The target is a ferroxidase from Chlorophyta, possibly a single domain of it: MESVSEKMEAYVEENDVEGGDVEYSQGVLTVRLGPKGTFVVNKQTPNRQIWLSSPVSGPFRFDFASGRWVYHRDGRDLVRQLEEEVGGLVGAPLRLD

The starting binder is a nanobody, numbered sequentially rather than by an antibody scheme: QVQLQESGGGLVQAGGSLRLSCAASGSSSRVLFRGWYRQAPGKQRELLASIDIDGGTFYADSVKDRFTISRDNAKNTVYLQINSLKPEDTAVYYCNSAYLDSSGNVDEYWGQGTQVTVSS

Structure prediction before any mutation:
Amino acid sequence: MESVSEKMEAYVEENDVEGGDVEYSQGVLTVRLGPKGTFVVNKQTPNRQIWLSSPVSGPFRFDFASGRWVYHRDGRDLVRQLEEEVGGLVGAPLRLD
Amino acid sequence: QVQLQESGGGLVQAGGSLRLSCAASGSSSRVLFRGWYRQAPGKQRELLASIDIDGGTFYADSVKDRFTISRDNAKNTVYLQINSLKPEDTAVYYCNSAYLDSSGNVDEYWGQGTQVTVSS
Repeated sequence: MESVSEKMEAYVEENDVEGGDVEYSQGVLTVRLGPKGTFVVNKQTPNRQIWLSSPVSGPFRFDFASGRWVYHRDGRDLVRQLEEEVGGLVGAPLRLD
Repeated sequence: QVQLQESGGGLVQAGGSLRLSCAASGSSSRVLFRGWYRQAPGKQRELLASIDIDGGTFYADSVKDRFTISRDNAKNTVYLQINSLKPEDTAVYYCNSAYLDSSGNVDEYWGQGTQVTVSS
């Protein structure tokens, strides 16, 4: 989570995202993209899950499997979903790994 | 510790409108997400509209021209205005909220649902 937070901060600054702000507090990562929307990511350590609220696709819970965070319904990867959705909203490539 | 109560459903003729309400009660520290879903018989529950932590809204493509989500923070209530109703909108409508608890975990709550029935 801290690594994702640092990369998101750098990305938002490098691309001068309007209204952009990244906050990591009390286990909650908040990525604000201004009028484009806000992502919220929370790691739930007891369950080994990550909860995501996406302004594009709504909420998801990801389980830890084989070194990755995957969505049980279709196997999608949390990191790829963030790269695709954030990158799509901003219009610039995002790399989190 | 949070209870959600939907209201405003009922029987309405095609082309009509309803305003659904979702009142929250109980203690919570931080609201992360509020949304409206529906579930028709034999189908999966689908997300219709939501409000994020900053008040930004999302709408499913199937309803974005007809439905409007709003909130009244003083009343701790979220609304869904549903217009130009069609028989295929017949379903049980549920509200959902996600809160950050004092242990740093996300707790999700669901209401019991309110029936919307659209007749021709």

Every structure and outcome here is a computed prediction, and none is a laboratory measurement.

## Trial 1: CDR2 positions 52 to 54

How does D52K/I53Y/D54E look for binding? Very poor: predicted binding deteriorates sharply, and the starting design remains the template, the best design so far.

The binder's Asp54 forms a salt bridge with target Arg32 and a hydrogen bond to Thr38, while its Asp52 and Ile53 only graze the target. The mutant has no reliable docking position. Larger side chains may crowd this patch, and lysine may be unwelcome near Arg32, but the effects cannot be separated.

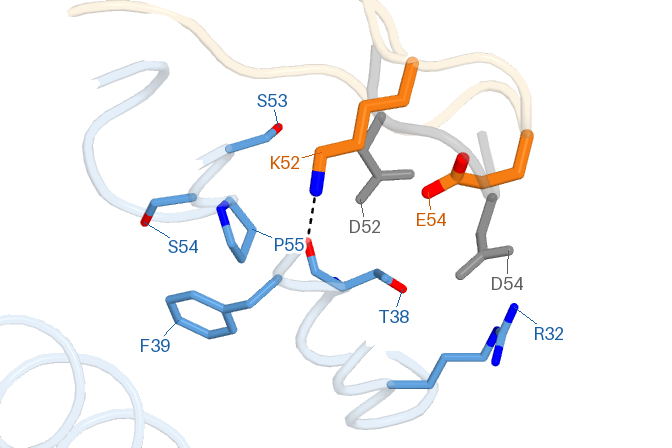
D54E and D52K near target Arg32 and Thr38, with old side chains gray, new ones orange and target residues blue. Only one of the repeated predictions is pictured each time, with dashes for its possible hydrogen bonds; some don't hold up in repeat predictions, and the text doesn't count them.

## Trial 2: CDR3 position 106

With V106M, is the binder predicted to become less sticky toward the target? No, it becomes stickier, and this variant is the new template.

Binder Val106 lies against target Asn42 and Trp51, with backbone hydrogen bonds to Gln44 and Arg61. Methionine keeps only the Trp51 contact, and the pose shifts. The binder's Leu32, Phe33 and Ala98 leave Trp51, while its Phe33 reaches target Gly58 and its framework Leu47 meets Val56 and Ser57. The flexible side chain may allow a better overall seating.

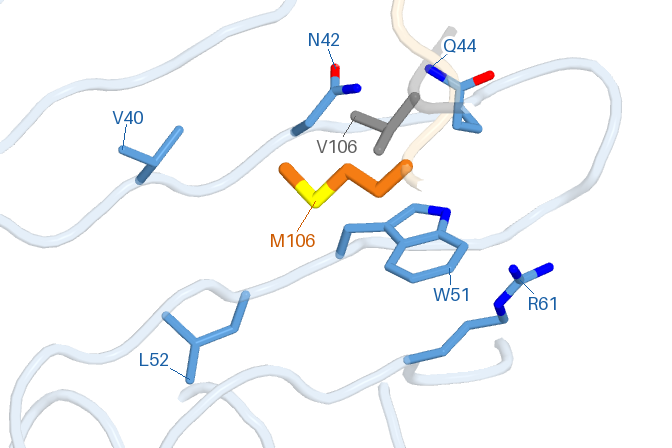
V106M with target Asn42, Gln44, Trp51 and Arg61.

## Trial 3: A ring at 106

Is M106Y expected to increase affinity for the target? No, a large decrease is expected, so methionine stays.

Binder Met106 rests on target Trp51, whereas the tyrosine variant cannot be placed with confidence. A rigid ring probably fails to fit a space that methionine can bend into.

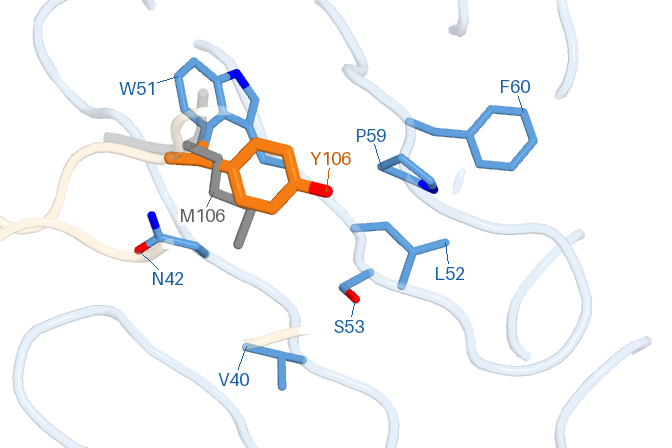
M106Y near target Val40, Trp51 and Leu52.

## Trial 4: An isomer at 100

Is it true that L100I would impair recognition of the target? True: predicted recognition weakens, and the template keeps leucine.

At this CDR3 position, both side chains merely brush target Asn42, so the contacts do not explain the loss. Isoleucine branches closer to the backbone, which might disturb the loop.

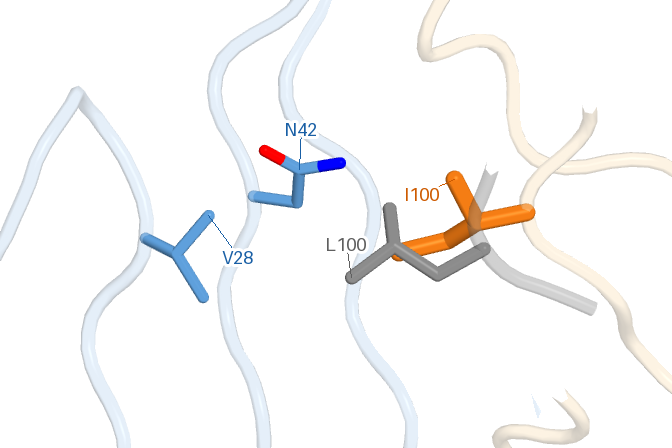
L100I beside target Val28 and Asn42.

## Trial 5: Aliphatic swaps

Is I53L/A98I/M106V predicted to be affinity-enhancing, affinity-reducing or neutral? Strongly affinity-reducing, and the template stands.

In the template, binder Ile53 sits against target Thr38 and Val40, Ala98 against Pro59, and Met106 against Trp51. The mutant yields no dependable pose. Restoring valine undoes the earlier gain, but the starting design docked with it, so the other mutations probably contribute.

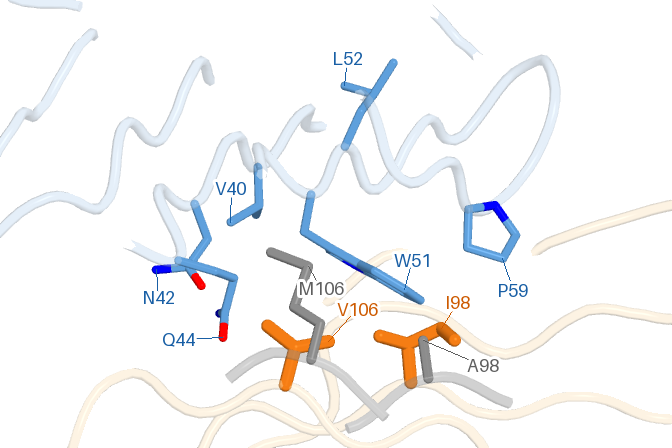
M106V and A98I near target Trp51 and Pro59.

## Trial 6: Positions 56, 104 and 105

How does G56N/G104F/N105Y look for binding? Promising: modelled binding improves, and all three mutations enter the template.

In CDR2, Gly56 has no lasting contact, but Asn56 hydrogen-bonds to the backbone of target Gly34 and meets Pro35 and Gly37. In CDR3, Phe104 keeps glycine's backbone bonds to target Asn42 and Gln44 while covering Gln26 and Val28. Binder Tyr105 leans on Gln44, which asparagine hardly reached.

The binder's Leu100 also gains target Val28, although its Leu47 loses Val56. Using previously uncovered surface plausibly helps, but no one mutation can claim the credit.

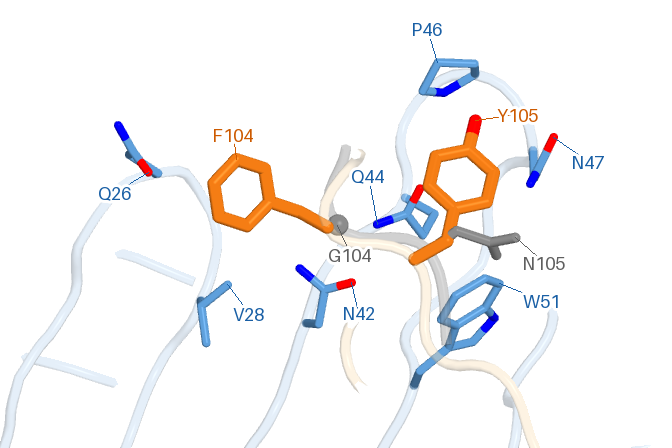
G104F and N105Y with target Gln26, Val28, Asn42 and Gln44.

## Trial 7: Positions 53, 58 and 107

With I53V/F58W/D107Q, does the binder become less sticky? No, it is predicted to be about equally sticky, and the mutations are not kept.

Shortening binder Ile53 retains target Thr38 but gives up Val40. Binder Trp58 holds target Val56 without phenylalanine's Pro55 contact, and Gln107 just skims target Trp51. The binder also trades a backbone bond from Phe104 to Gln44 for one from Met106 to Asn42. These small changes appear tolerable together.

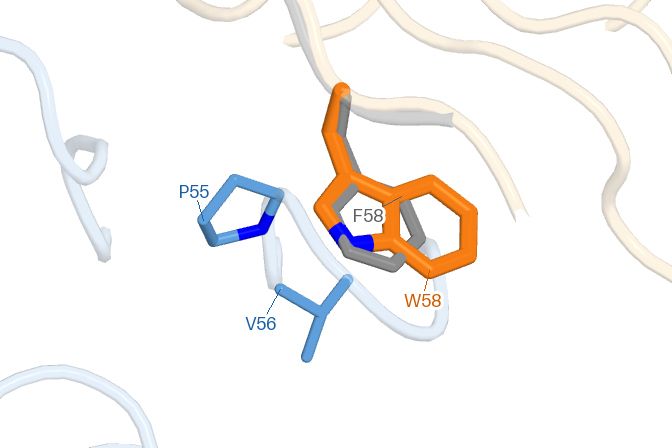
F58W beside target Pro55 and Val56.

## Trial 8: CDR1 position 33

Is F33H expected to increase affinity? No, a decrease is expected, and phenylalanine stays.

Binder Phe33 spreads across target Ser54, Pro55, Gly58 and Pro59, while histidine retains only Pro59. This proline-rich surface seems to suit a nonpolar ring better than a smaller, polar one.

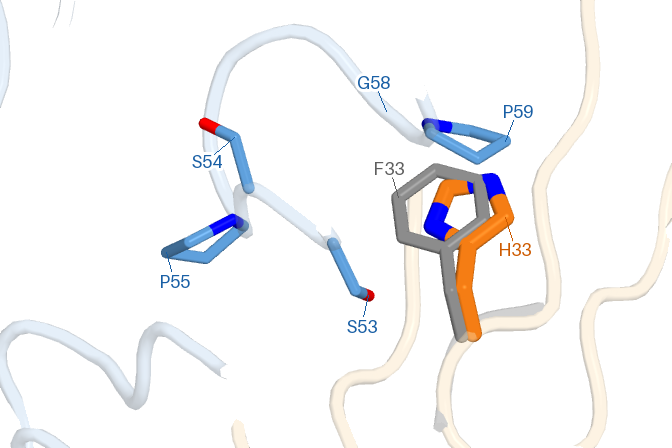
F33H with target Ser54, Pro55, Gly58 and Pro59.

## Trial 9: Positions 54, 98 and 106

Is it true that D54L/A98V/M106W would impair recognition? True, and severely so in the prediction, which leaves the template unchanged.

No credible complex emerges. Leucine cannot reproduce binder Asp54's salt bridge to target Arg32 or its hydrogen bond to Thr38. Valine adds bulk where Ala98 meets target Pro59, and tryptophan puts a large ring where Met106 meets Trp51 and Leu52. Any of these could contribute.

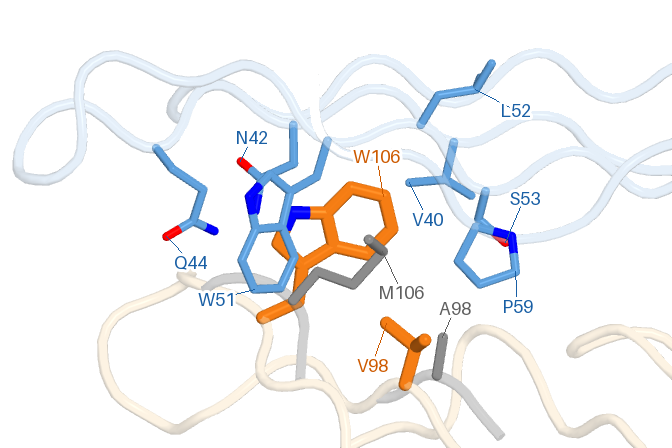
M106W and A98V near target Trp51, Leu52 and Pro59.

## Trial 10: Positions 50, 52 and 106

Should S50F/D52Q/M106F be classed as affinity-enhancing, affinity-reducing or neutral? It is computed to be strongly affinity-reducing and is discarded.

The binder's Ser50 and Asp52 hydrogen-bond to the target backbone at Pro55 and Thr38, respectively. With those short polar residues replaced and a ring at 106, docking becomes uncertain. Every aromatic tried at binder position 106 accompanies this result, though only tyrosine is tested alone.

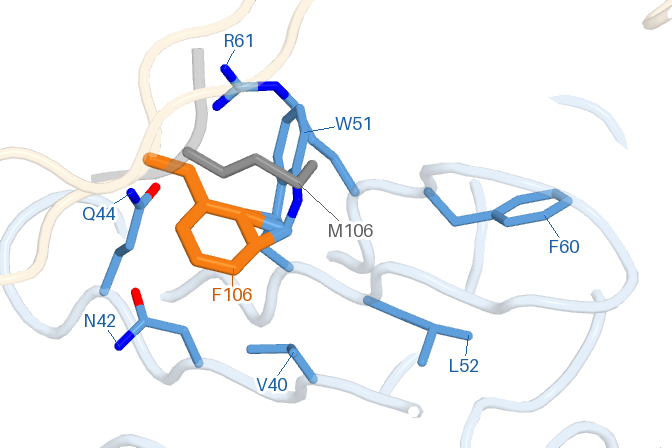
M106F near target Val40, Trp51 and Leu52.

## Trial 11: Replacing aromatic residues

How does F58L/F104N/Y105H look for binding? Unremarkable: predicted binding is about the same, and the template stays.

Binder Leu58 preserves the contacts with target Pro55 and Val56. Binder Asn104 loses target Gln26 and Val28 but retains the backbone bonds to Asn42 and Gln44. Binder His105 keeps the Gln44 contact, adds a hydrogen bond to it and reaches target Trp51. Either the ring at 104 is dispensable or gains at 105 offset its loss.

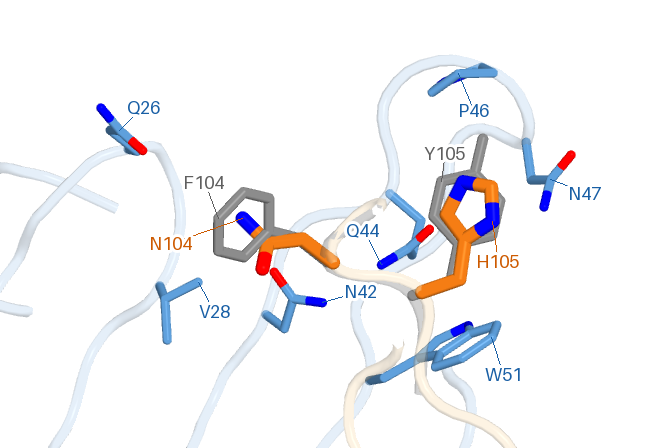
F104N and Y105H with target Gln26, Val28, Gln44 and Trp51.

## Trial 12: Positions 33 and 100

With F33G/L100F, is the binder predicted to become less sticky? Yes, far less sticky, so neither mutation is retained.

Glycine removes the binder ring covering target Ser54, Pro55, Gly58 and Pro59, while phenylalanine enlarges the side chain facing target Val28. The binder no longer finds a convincing position. This agrees with the earlier losses at both sites, without showing which matters more.

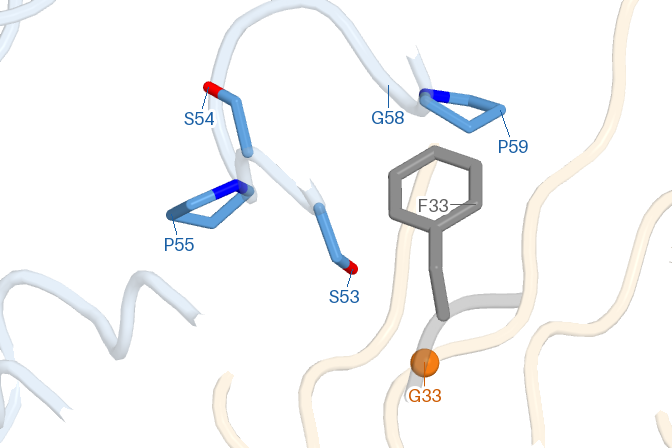
F33G near target Pro55, Gly58 and Pro59.

## Trial 13: Positions 32 and 108

Is L32I/E108V expected to increase affinity? Yes, an increase is expected, and the pair joins the template.

In CDR1, Ile32 keeps leucine's contact with target Val40 but drops Ser53. In CDR3, Glu108 touches target Pro59, whereas valine touches both Pro59 and Trp51. A nonpolar side chain plausibly suits these rings better than a charged one, although E108V is not tested alone.

Elsewhere, binder Leu47 regains target Val56, and Met106 gains a backbone bond to Asn42. The binder's Asn56 loses target Gly37, Ala98 eases off Pro59, and Phe104 loses its bond to Gln44.

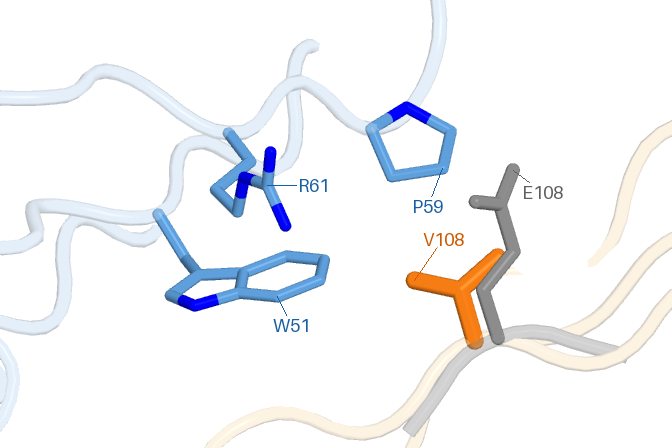
E108V with target Trp51, Pro59 and Arg61.

## Trial 14: Positions 32, 98 and 100

Is it true that I32L/A98V/L100N would impair recognition? True: modelled recognition falls steeply, and the template is retained.

Binder Leu32 recovers target Ser53 and Val98 presses on Pro59, but Asn100 abandons Val28 and only brushes Asn42. Despite some gains elsewhere, binder Phe33 loses target Pro59, Val108 loses Trp51, and Met106 loses its bond to Asn42. Valine may displace its neighbours, and asparagine is a poor substitute for a nonpolar contact.

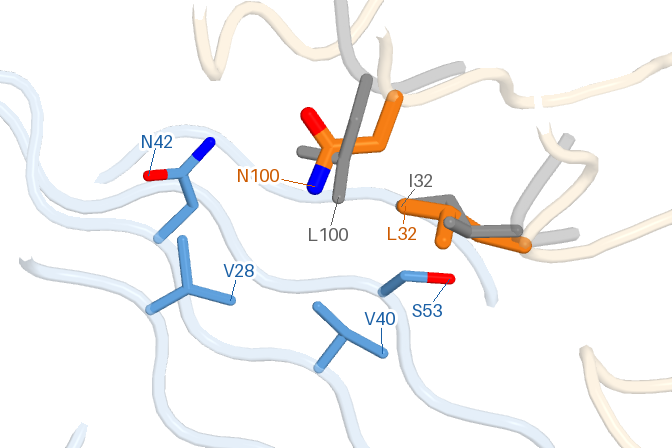
I32L and L100N with target Val28, Val40, Asn42 and Ser53.

## Trial 15: Proline at 100

Is L100P affinity-enhancing, affinity-reducing or neutral? Affinity-reducing, according to the prediction, so leucine remains.

Binder Leu100 reaches target Val28, while proline makes no persistent contact. The binder's Asp54 and Asn56 gain a little packing, but its Met106 loses target Leu52 and the bond to Asn42, and Leu47 loses Val56. Proline's short reach and constrained backbone may unsettle CDR3.

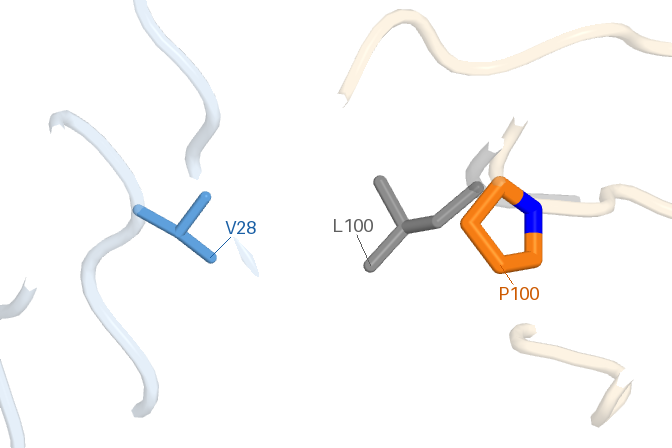
L100P beside target Val28.

## Trial 16: Positions 33, 98 and 105

How does F33W/A98Y/Y105S look for binding? Very poor: computed binding deteriorates greatly, and the template is unchanged.

Binder Trp33 trades its target Pro55 contact for a hydrogen bond to the Ser54 backbone. Binder Tyr98 spans target Trp51, Leu52, Ser53 and Pro59, far more than alanine does, while Ser105 nearly lets go of Gln44. The binder's Leu47 and Ile53 lose target Val56 and Val40, and its Met106 loses the bond to Asn42. The bulky rings may add local contacts at the expense of overall fit.

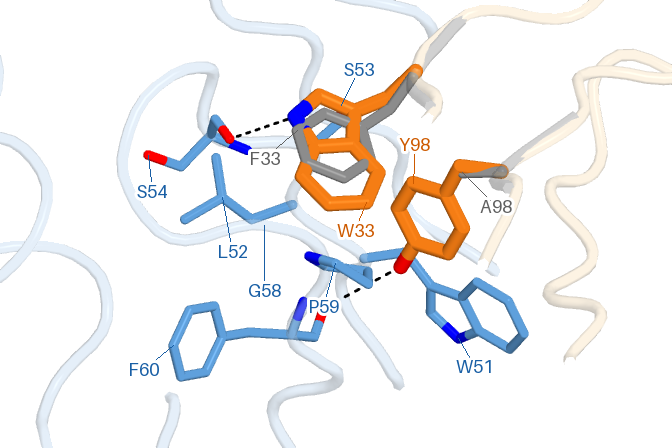
F33W and A98Y with target Trp51, Ser54 and Pro59.

## Trial 17: CDR2 positions 52 and 58

With D52Y/F58I, does the binder become less sticky? Yes, much less sticky in the model, and both mutations are dropped.

Binder Asp52 bonds to the backbone of target Thr38, and Phe58 covers Pro55 and Val56. The mutant has no trustworthy pose. Since variants with leucine or tryptophan at 58 hold up, D52Y is the likelier cause, though it is not isolated.

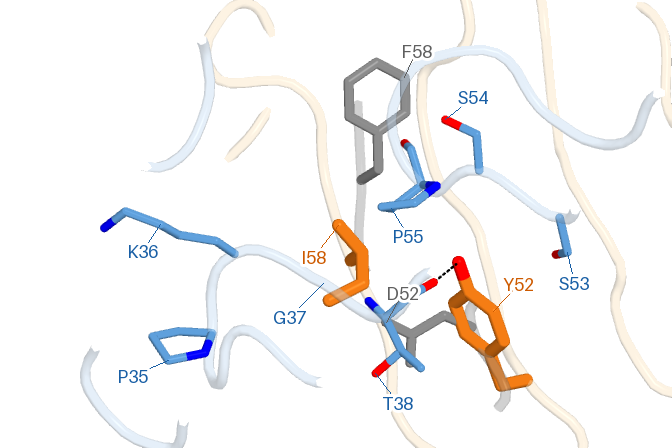
F58I and D52Y near target Thr38 and Pro55.

## Trial 18: CDR3 position 107

Is D107E expected to increase affinity? No, essentially no change is expected, and aspartate stays.

Neither acidic side chain steadily touches the target, which probably explains the indifference. Neighbouring binder Met106 gains packing against target Asn42 without evident benefit.

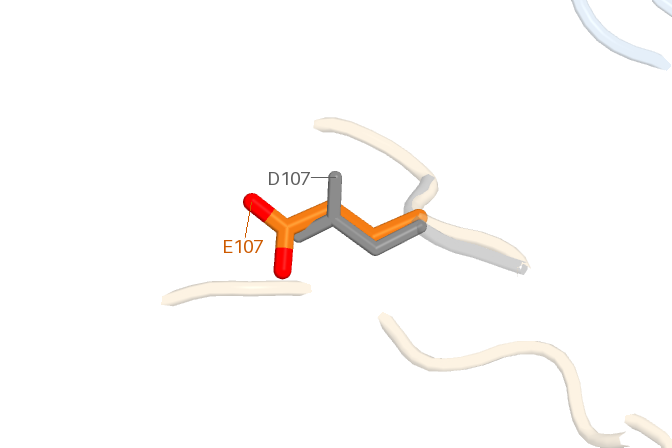
D107E, with no target residue close enough to be drawn.

## What the target wants

The best design carries L32I/G56N/G104F/N105Y/V106M/E108V: QVQLQESGGGLVQAGGSLRLSCAASGSSSRVIFRGWYRQAPGKQRELLASIDIDGNTFYADSVKDRFTISRDNAKNTVYLQINSLKPEDTAVYYCNSAYLDSSFYMDVYWGQGTQVTVSS

It is predicted to bind far better than the starting nanobody, with moderate confidence in the interface.

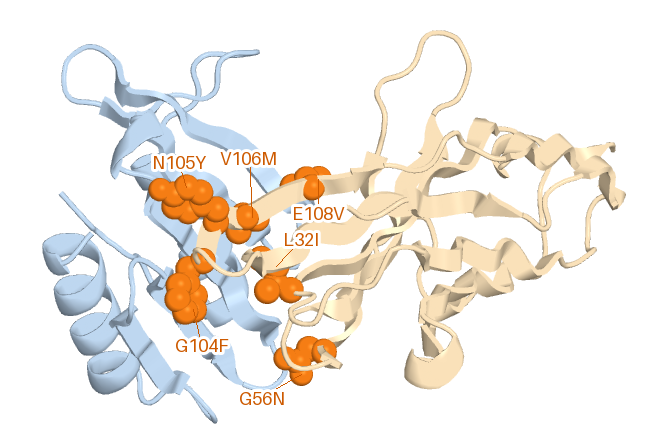
The final complex, with the target pale blue, the binder pale orange and side chains differing from the start as orange spheres.

The predictions favor flexible, nonpolar methionine at binder position 106, against target Val40, Trp51, Leu52 and Ser53. They also favor binder Phe33 over target Pro55, Gly58 and Pro59, and Leu100 beside Val28. Single mutations support all three choices.

Evidence from combined mutations favors short polar residues in CDR2: binder Ser50, Asp52 and Asn56 for the target backbone, and Asp54 for Arg32 and Thr38. Nonpolar contacts complete the interface, with binder Ile32 and Ile53 on target Val40, Leu47 and Phe58 on Val56, and Val108 on Trp51 and Pro59. Binder positions 58, 104, 105 and 107 allow some variety, with the backbone at 104 bonding to target Asn42.

The modelled results argue against rings at binder position 106 and against replacing Phe33 or Leu100. Less directly, they discourage enlarging Ala98 or giving up the aspartates at 52 and 54.